# Fitting a Minibinder to a Mixed Polar and Nonpolar Surface

How does a small protein grip a surface where oily side chains, charges and exposed backbone lie side by side? Covering nonpolar groups is generally favorable, but each polar group taken out of water needs a new partner. This is the problem posed by our site on 2-oxo-4-hydroxy-4-carboxy-5-ureidoimidazoline decarboxylase from Pseudomonadota.

Target sequence: MQNKLLNPKPTTLSKNDFVTTFGGVYEHSPWVAEGAYEQGLSSEQDTAEGLSSTMAGIVDTASYDLRLKLLRAHPELAGKLAVEDKLTDESKSEQSSAGLDKCTPEEFERFQTLNTQYNEKFGFPFIIAVRGLTRHDILKAFEERINHTPETEFTTALSQVHKIARLRLADFV

Starting minibinder, 79 residues: MSKKEKLEAFKNFLKDLSAYFIYLFENAKSKEELKELMRIFQKIMLEIYKNANEAQRGLVRAFYEYAAGKYGEALKEFD

Structure prediction before any mutation:
Amino acid sequence: MQNKLLNPKPTTLSKNDFVTTFGGVYEHSPWVAEGAYEQGLSSEQDTAEGLSSTMAGIVDTASYDLRLKLLRAHPELAGKLAVEDKLTDESKSEQSSAGLDKCTPEEFERFQTLNTQYNEKFGFPFIIAVRGLTRHDILKAFEERINHTPETEFTTALSQVHKIARLRLADFV
Amino acid sequence: MSKKEKLEAFKNFLKDLSAYFIYLFENAKSKEELKELMRIFQKIMLEIYKNANEAQRGLVRAFYEYAAGKYGEALKEFD
Repeated sequence: MQNKLLNPKPTTLSKNDFVTTFGGVYEHSPWVAEGAYEQGLSSEQDTAEGLSSTMAGIVDTASYDLRLKLLRAHPELAGKLAVEDKLTDESKSEQSSAGLDKCTPEEFERFQTLNTQYNEKFGFPFIIAVRGLTRHDILKAFEERINHTPETEFTTALSQVHKIARLRLADFV
Repeated sequence: MSKKEKLEAFKNFLKDLSAYFIYLFENAKSKEELKELMRIFQKIMLEIYKNANEAQRGLVRAFYEYAAGKYGEALKEFD
């Protein structure tokens, strides 16, 4: 099979090493990696696609409360990294690739307004995998998604969390 | 001050400012007070952003997004 192998391979790891290595692909939610390990790892999970699918399945079958907690944990990544003086490295890899750090004051004010309205309506942060998008793409998505029903946006936000996790796993190839 | 030291001082300023407003959000006595606190925070952060260089602007956005999430959580406590 031509799926890319993860390094280290999950099947070679103890539970503690697996969770330490991969537990961060779903932010503040090590229960996803724990669940994947407890389900039993095979050669399928040694591929980025296989582990990604397994972890997404753990999330998608979890309770509403766990899924909501997962969504709410995402802005804590940026804030935690800023507090821990690691923001610049991870901003470059996940958030700054779309040029968000180059927004004009007018674009930033627009992001502020949308972000506030989104949080007021849905109670969780706006989540989008920014890799490969411009800030215009992100603003457009923001303006479209704020008009979703809460149920639709919950599903959409979770799909973006899955996409982010998939991209993070790809970095282990 | 070196460029690195100035950026670190700026980051610490944003950290303290954000923490203060998060405290205010979590202790607001009404939905109206909470929304007013957020409007004040938005205005302050926009003014900081206008006067920031490119590296500083990334930090302003990160701390704003973090505090806005805490605002959204606090707002739901009144629903």

Every structure and effect described here rests on a computer prediction rather than a measurement. Each mutant carries one replacement in the binder and is compared with the parent sequence, meaning the best design so far.

## The end of helix 3

What does K76R do? The binder's K76 rests against target G123.

The predicted effect is large and positive, and K76R enters the parent sequence. Arginine keeps the G123 contact and also lies against target R72, despite their like charges. Flat guanidinium groups can stack, which may explain the gain.

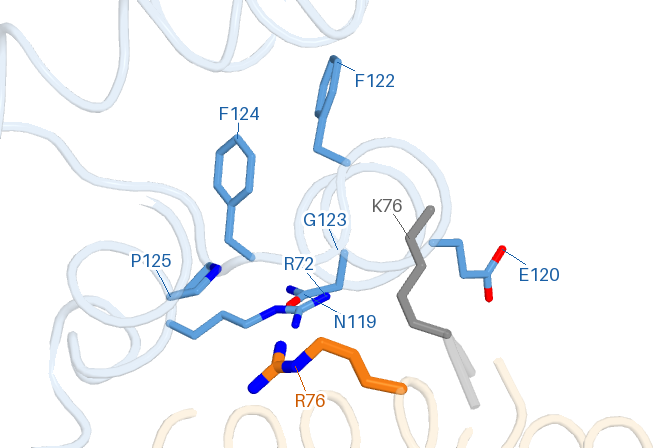
K76R near target R72, G123 and P125, with the old side chain gray, the new one orange and target residues blue. These views use one predicted model apiece and draw its polar contacts as dashes; the text counts only contacts that most of the models share.

## Around target P105 and E109

Does moving a side-chain branch matter, as in L46I? On helix 2, L46 touches target E109.

It does, and the predicted effect is negative. Isoleucine reaches target F108 as well as E109, but binder Q42 loses a backbone hydrogen bond to target Q112. Branching close to the backbone may disturb how the helix sits.

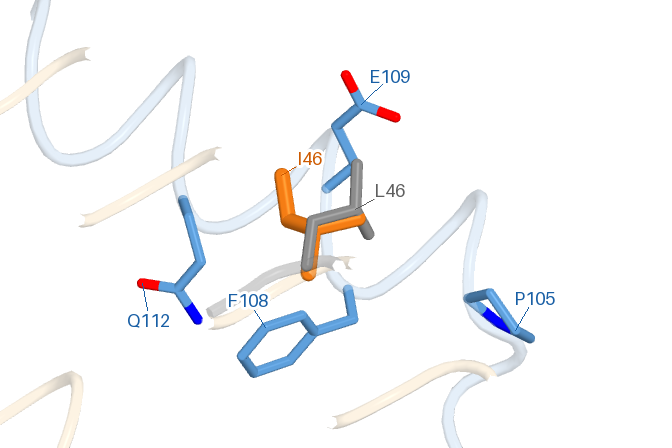
L46I beside target P105, F108, E109 and Q112.

What about removing a charge with R57M? On helix 3, R57 leans on target P105.

The predicted effect is essentially neutral, so the parent keeps arginine. Methionine only grazes target D101, K102 and C103, while the backbone of binder G58 gains a hydrogen bond to target Q95. The charge appears dispensable.

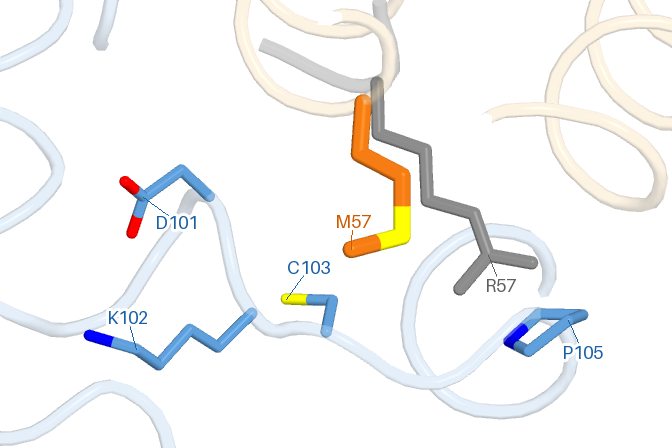
R57M with target D101, K102, C103 and P105.

## The later turns of helix 3

Suppose we reverse a charge with R76E: what follows? Binder R76 lies against target R72 and G123.

A strongly negative effect is predicted, and the binder can no longer be placed reliably on the target. Glutamate might seem a natural partner for R72, but simple charge pairing is apparently a poor guide here.

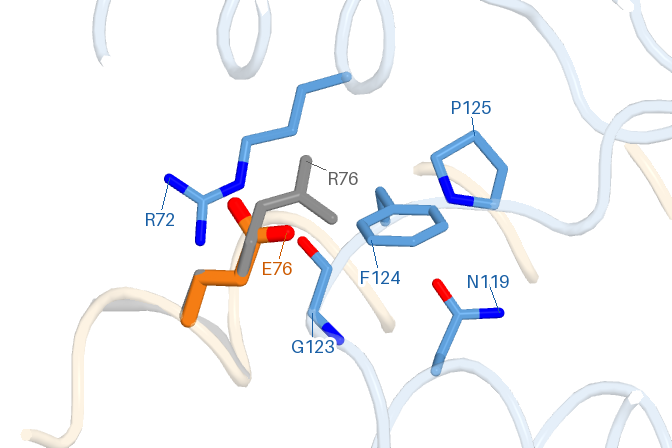
R76E laid onto the parent's pose, near target R72, G123 and P125.

How does A68R fare? The binder's small A68 only brushes target E76 and N115.

Its predicted effect is negative by a wide margin. Arginine settles against N115, and contacts shift elsewhere: some form, but binder L59 and A62 leave target L87, and binder Q42 loses its hydrogen bond to the backbone of target Q112. The added bulk probably reseats the binder.

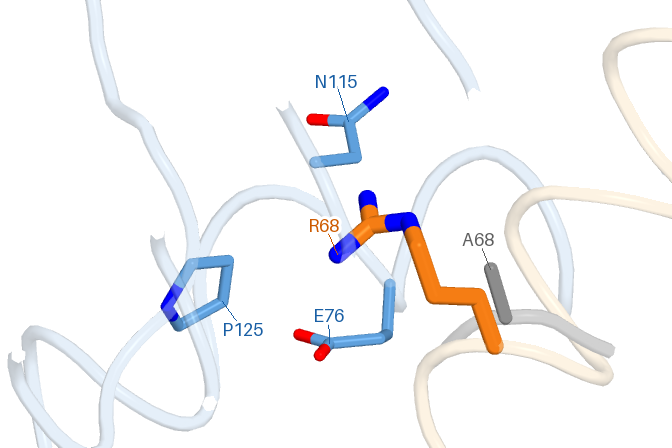
A68R near target E76, N115 and P125.

## Facing target Q112

What happens when Q42G removes a side chain? Q42, on helix 2, lies against target Q112 and hydrogen-bonds to it through both side chain and backbone.

The predicted effect is sharply negative. Only the bond from the binder's backbone survives, and binder M38 and Y71 lose touch with target T116. The missing side chain and glycine's tendency to loosen helices may both contribute.

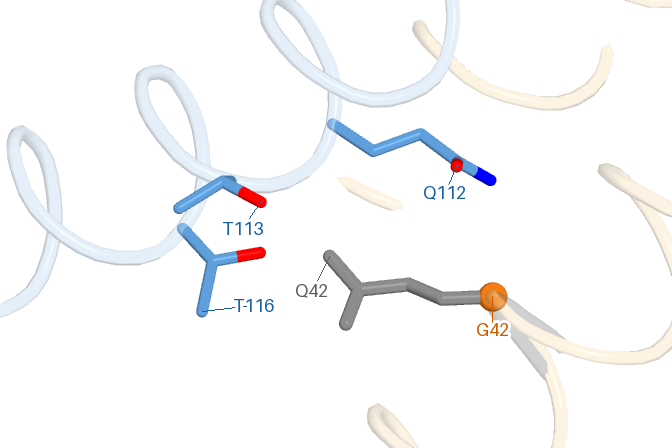
Q42G opposite target Q112, T113 and T116.

And what of Y64T? On helix 3, the Y64 ring sits against target F108 and Q112.

Here the prediction is a large negative effect, with no dependable binding arrangement. Threonine is probably too short to span those two residues, and it is less comfortable in a helix.

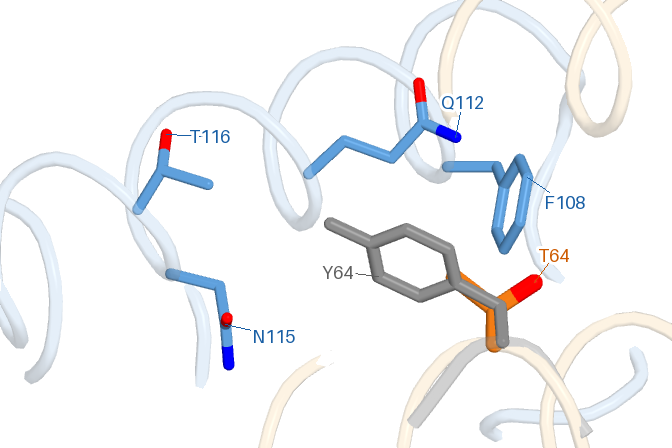
Y64T laid onto the parent's pose, with target F108, Q112 and N115.

## The middle of helix 3

How much difference can one hydroxyl make in F63Y? Binder F63 covers target A82.

A great deal: the predicted effect is strongly negative, and the binder's placement becomes uncertain. No new contacts can be read, but the hydroxyl may be crowded or buried without a partner.

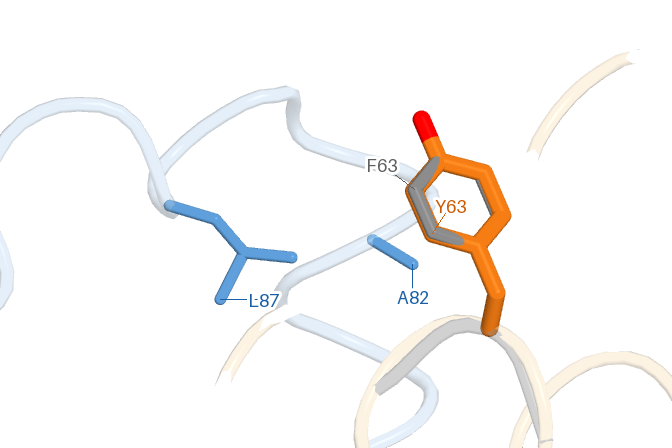
F63Y laid onto the parent's pose, beside target A82 and L87.

What would you expect from E65R? Binder E65 touches target A78, hydrogen-bonds to target N115 and lies against the like-charged target E76.

The effect is predicted to be heavily negative, leaving no trustworthy model of the complex. Arginine could in principle pair with target E76, but its long, charged side chain may not be accommodated here.

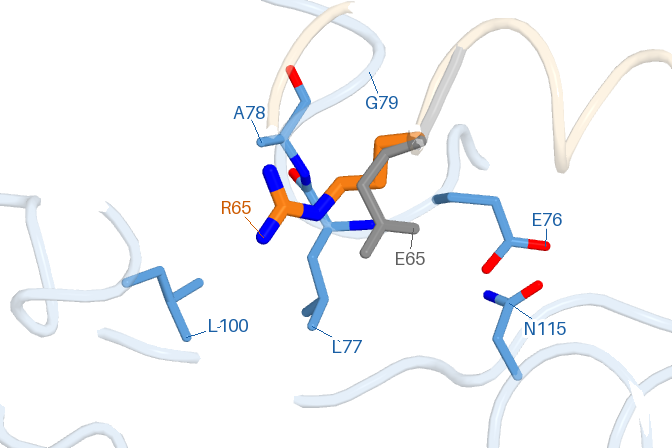
E65R laid onto the parent's pose, among target E76, A78 and N115.

What would you expect from E65F? It replaces the same glutamate, beside target E76, A78 and N115, with an uncharged ring.

The predicted effect is positive, and E65F joins K76R in the parent sequence. Phenylalanine nestles among target L77, F108, F111 and N115. This suggests a largely hydrophobic pocket that suits a ring better than either charge, even at the cost of a hydrogen bond.

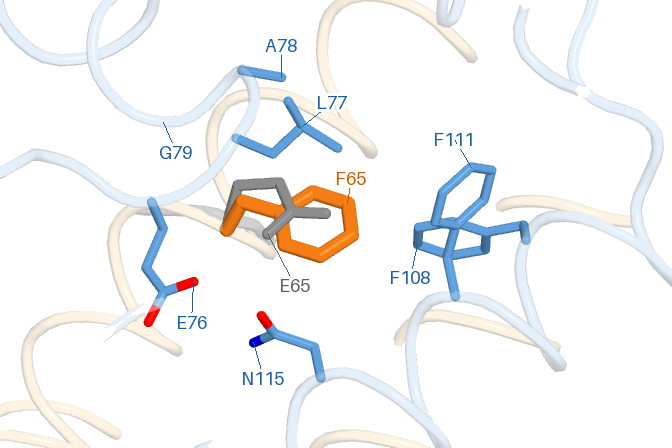
E65F among target L77, F108, F111 and N115.

## Around target F108

Does one extra carbon register in V60I? On helix 3, V60 contacts target F108.

A positive effect is predicted, so V60I is carried forward too. Isoleucine meets the same F108, perhaps more snugly. On helix 1, binder L7 and E8 gain contacts with target T88, while binder K11 loses its salt bridge to target D85, so the benefit may not be purely local.

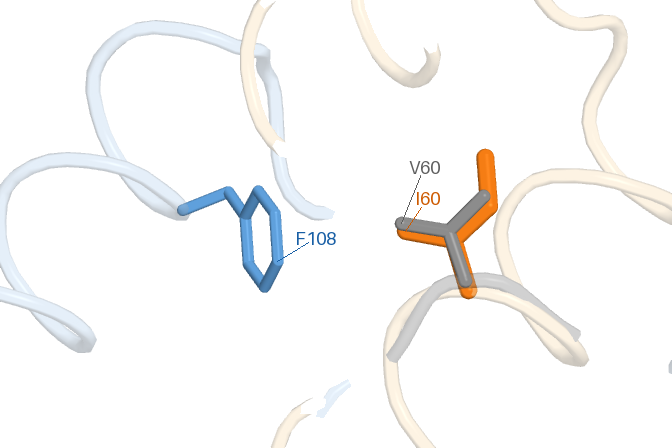
V60I next to target F108.

What comes of trading a ring for a flexible chain in Y49M? Y49, on helix 2, touches target C103, P105 and F108 and hydrogen-bonds to the C103 backbone.

This mutant has a large negative predicted effect. Methionine retains P105 and F108 but loses C103, and the L7 and E8 contacts with target T88 disappear. A new salt bridge from binder D79 to target R72 does not compensate. Tyrosine likely matters because it combines packing with a well-placed hydroxyl.

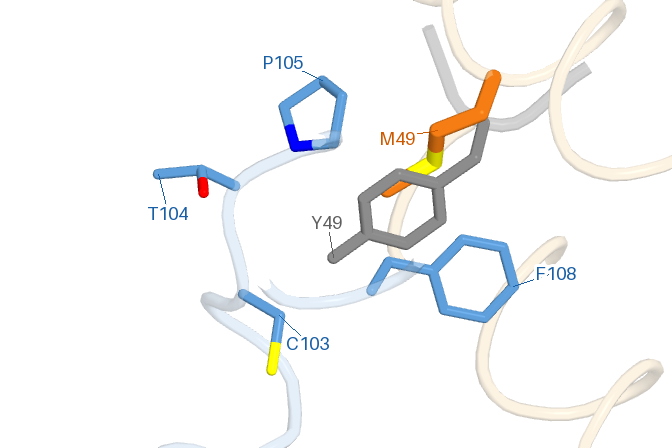
Y49M with target C103, P105 and F108.

## From target G123 to the F108 helix

How does an aromatic group compare with arginine in R76W? The parent's R76 contacts target R72 and G123.

The predicted effect is negative. Tryptophan touches target R72, N119, G123, F124 and P125 and hydrogen-bonds to the N119 backbone, while binder L7 and E8 leave target T88. The local contacts do not explain the decline, though the lost positive charge may count.

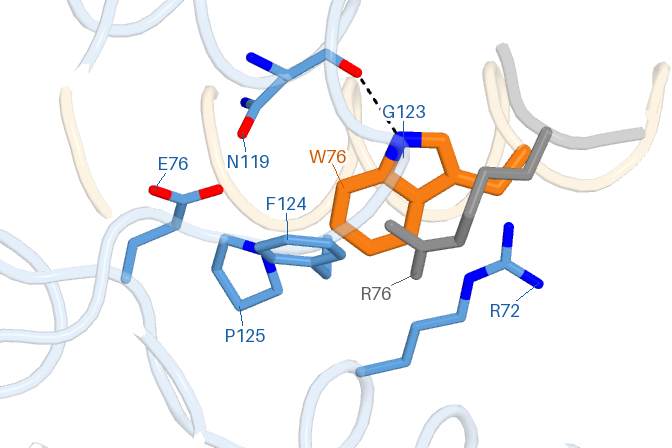
R76W near target R72, N119, G123, F124 and P125.

What does a charge do in L46K? In the current parent, L46 rests on target P105 and E109.

Its effect comes out negative in the prediction. Lysine forms a salt bridge with E109 but gives up P105, and the same T88 contacts vanish. Together with L46I, this suggests that leucine's particular nonpolar shape is worth more than an ion pair.

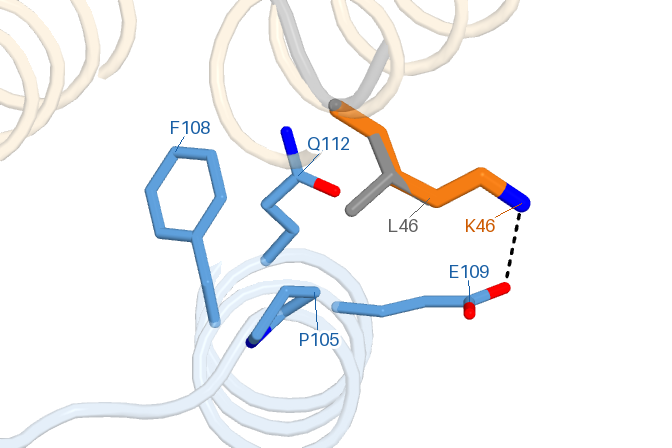
L46K beside target P105, F108 and E109.

Where does a larger ring lead in Y64W? Binder Y64 still lies against target F108 and Q112.

It leads to a strongly negative predicted effect. Tryptophan keeps both contacts and adds target N115. Binder L7 and E8 again leave target T88, a loss shared by too many mutants to be a specific explanation. Since threonine also fares poorly, this position probably needs something close to tyrosine's size and shape.

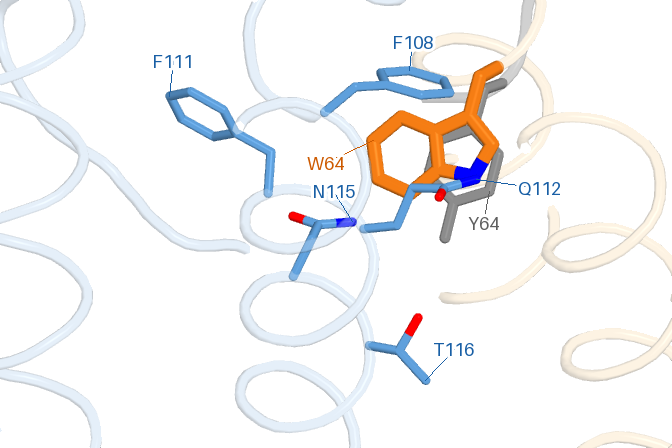
Y64W with target F108, Q112 and N115.

## The whole interface

The best design of the series combines V60I, E65F and K76R, with a large positive predicted effect relative to the start.

Its sequence: MSKKEKLEAFKNFLKDLSAYFIYLFENAKSKEELKELMRIFQKIMLEIYKNANEAQRGLIRAFYFYAAGKYGEALREFD

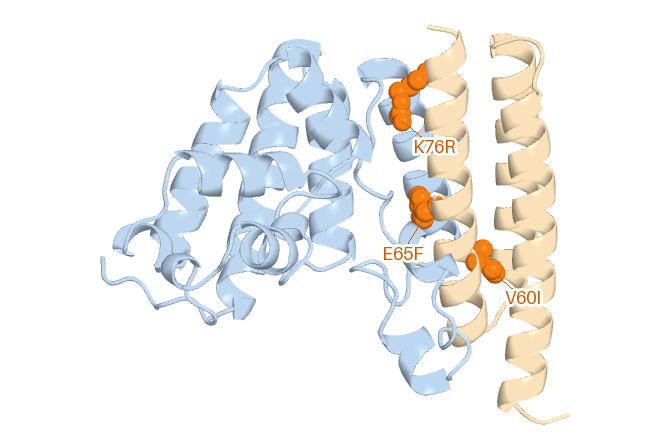
The final complex, with the target pale blue, the binder pale orange and side chains that differ from the start as orange spheres.

So what does this target want? The predictions favor a hydrophobic center around target F108, built from binder I60, Y64 and F65, with leucine at 46 alongside and phenylalanine at 63 over target A82. They also favor side chains that hydrogen-bond to the target's backbone, binder Q42 to Q112 and binder Y49 to C103, and arginine at binder position 76 beside target R72. Binder position 57 appears more permissive, tolerating methionine.

In the binder, the predictions argue against charge at 65, lysine or isoleucine at 46, glutamate or tryptophan at 76, a bulky arginine at 68, a hydroxyl at 63 and resizing Y64. A nearby opposite charge or an added contact is not enough to justify a replacement, because the side chain also has to fit.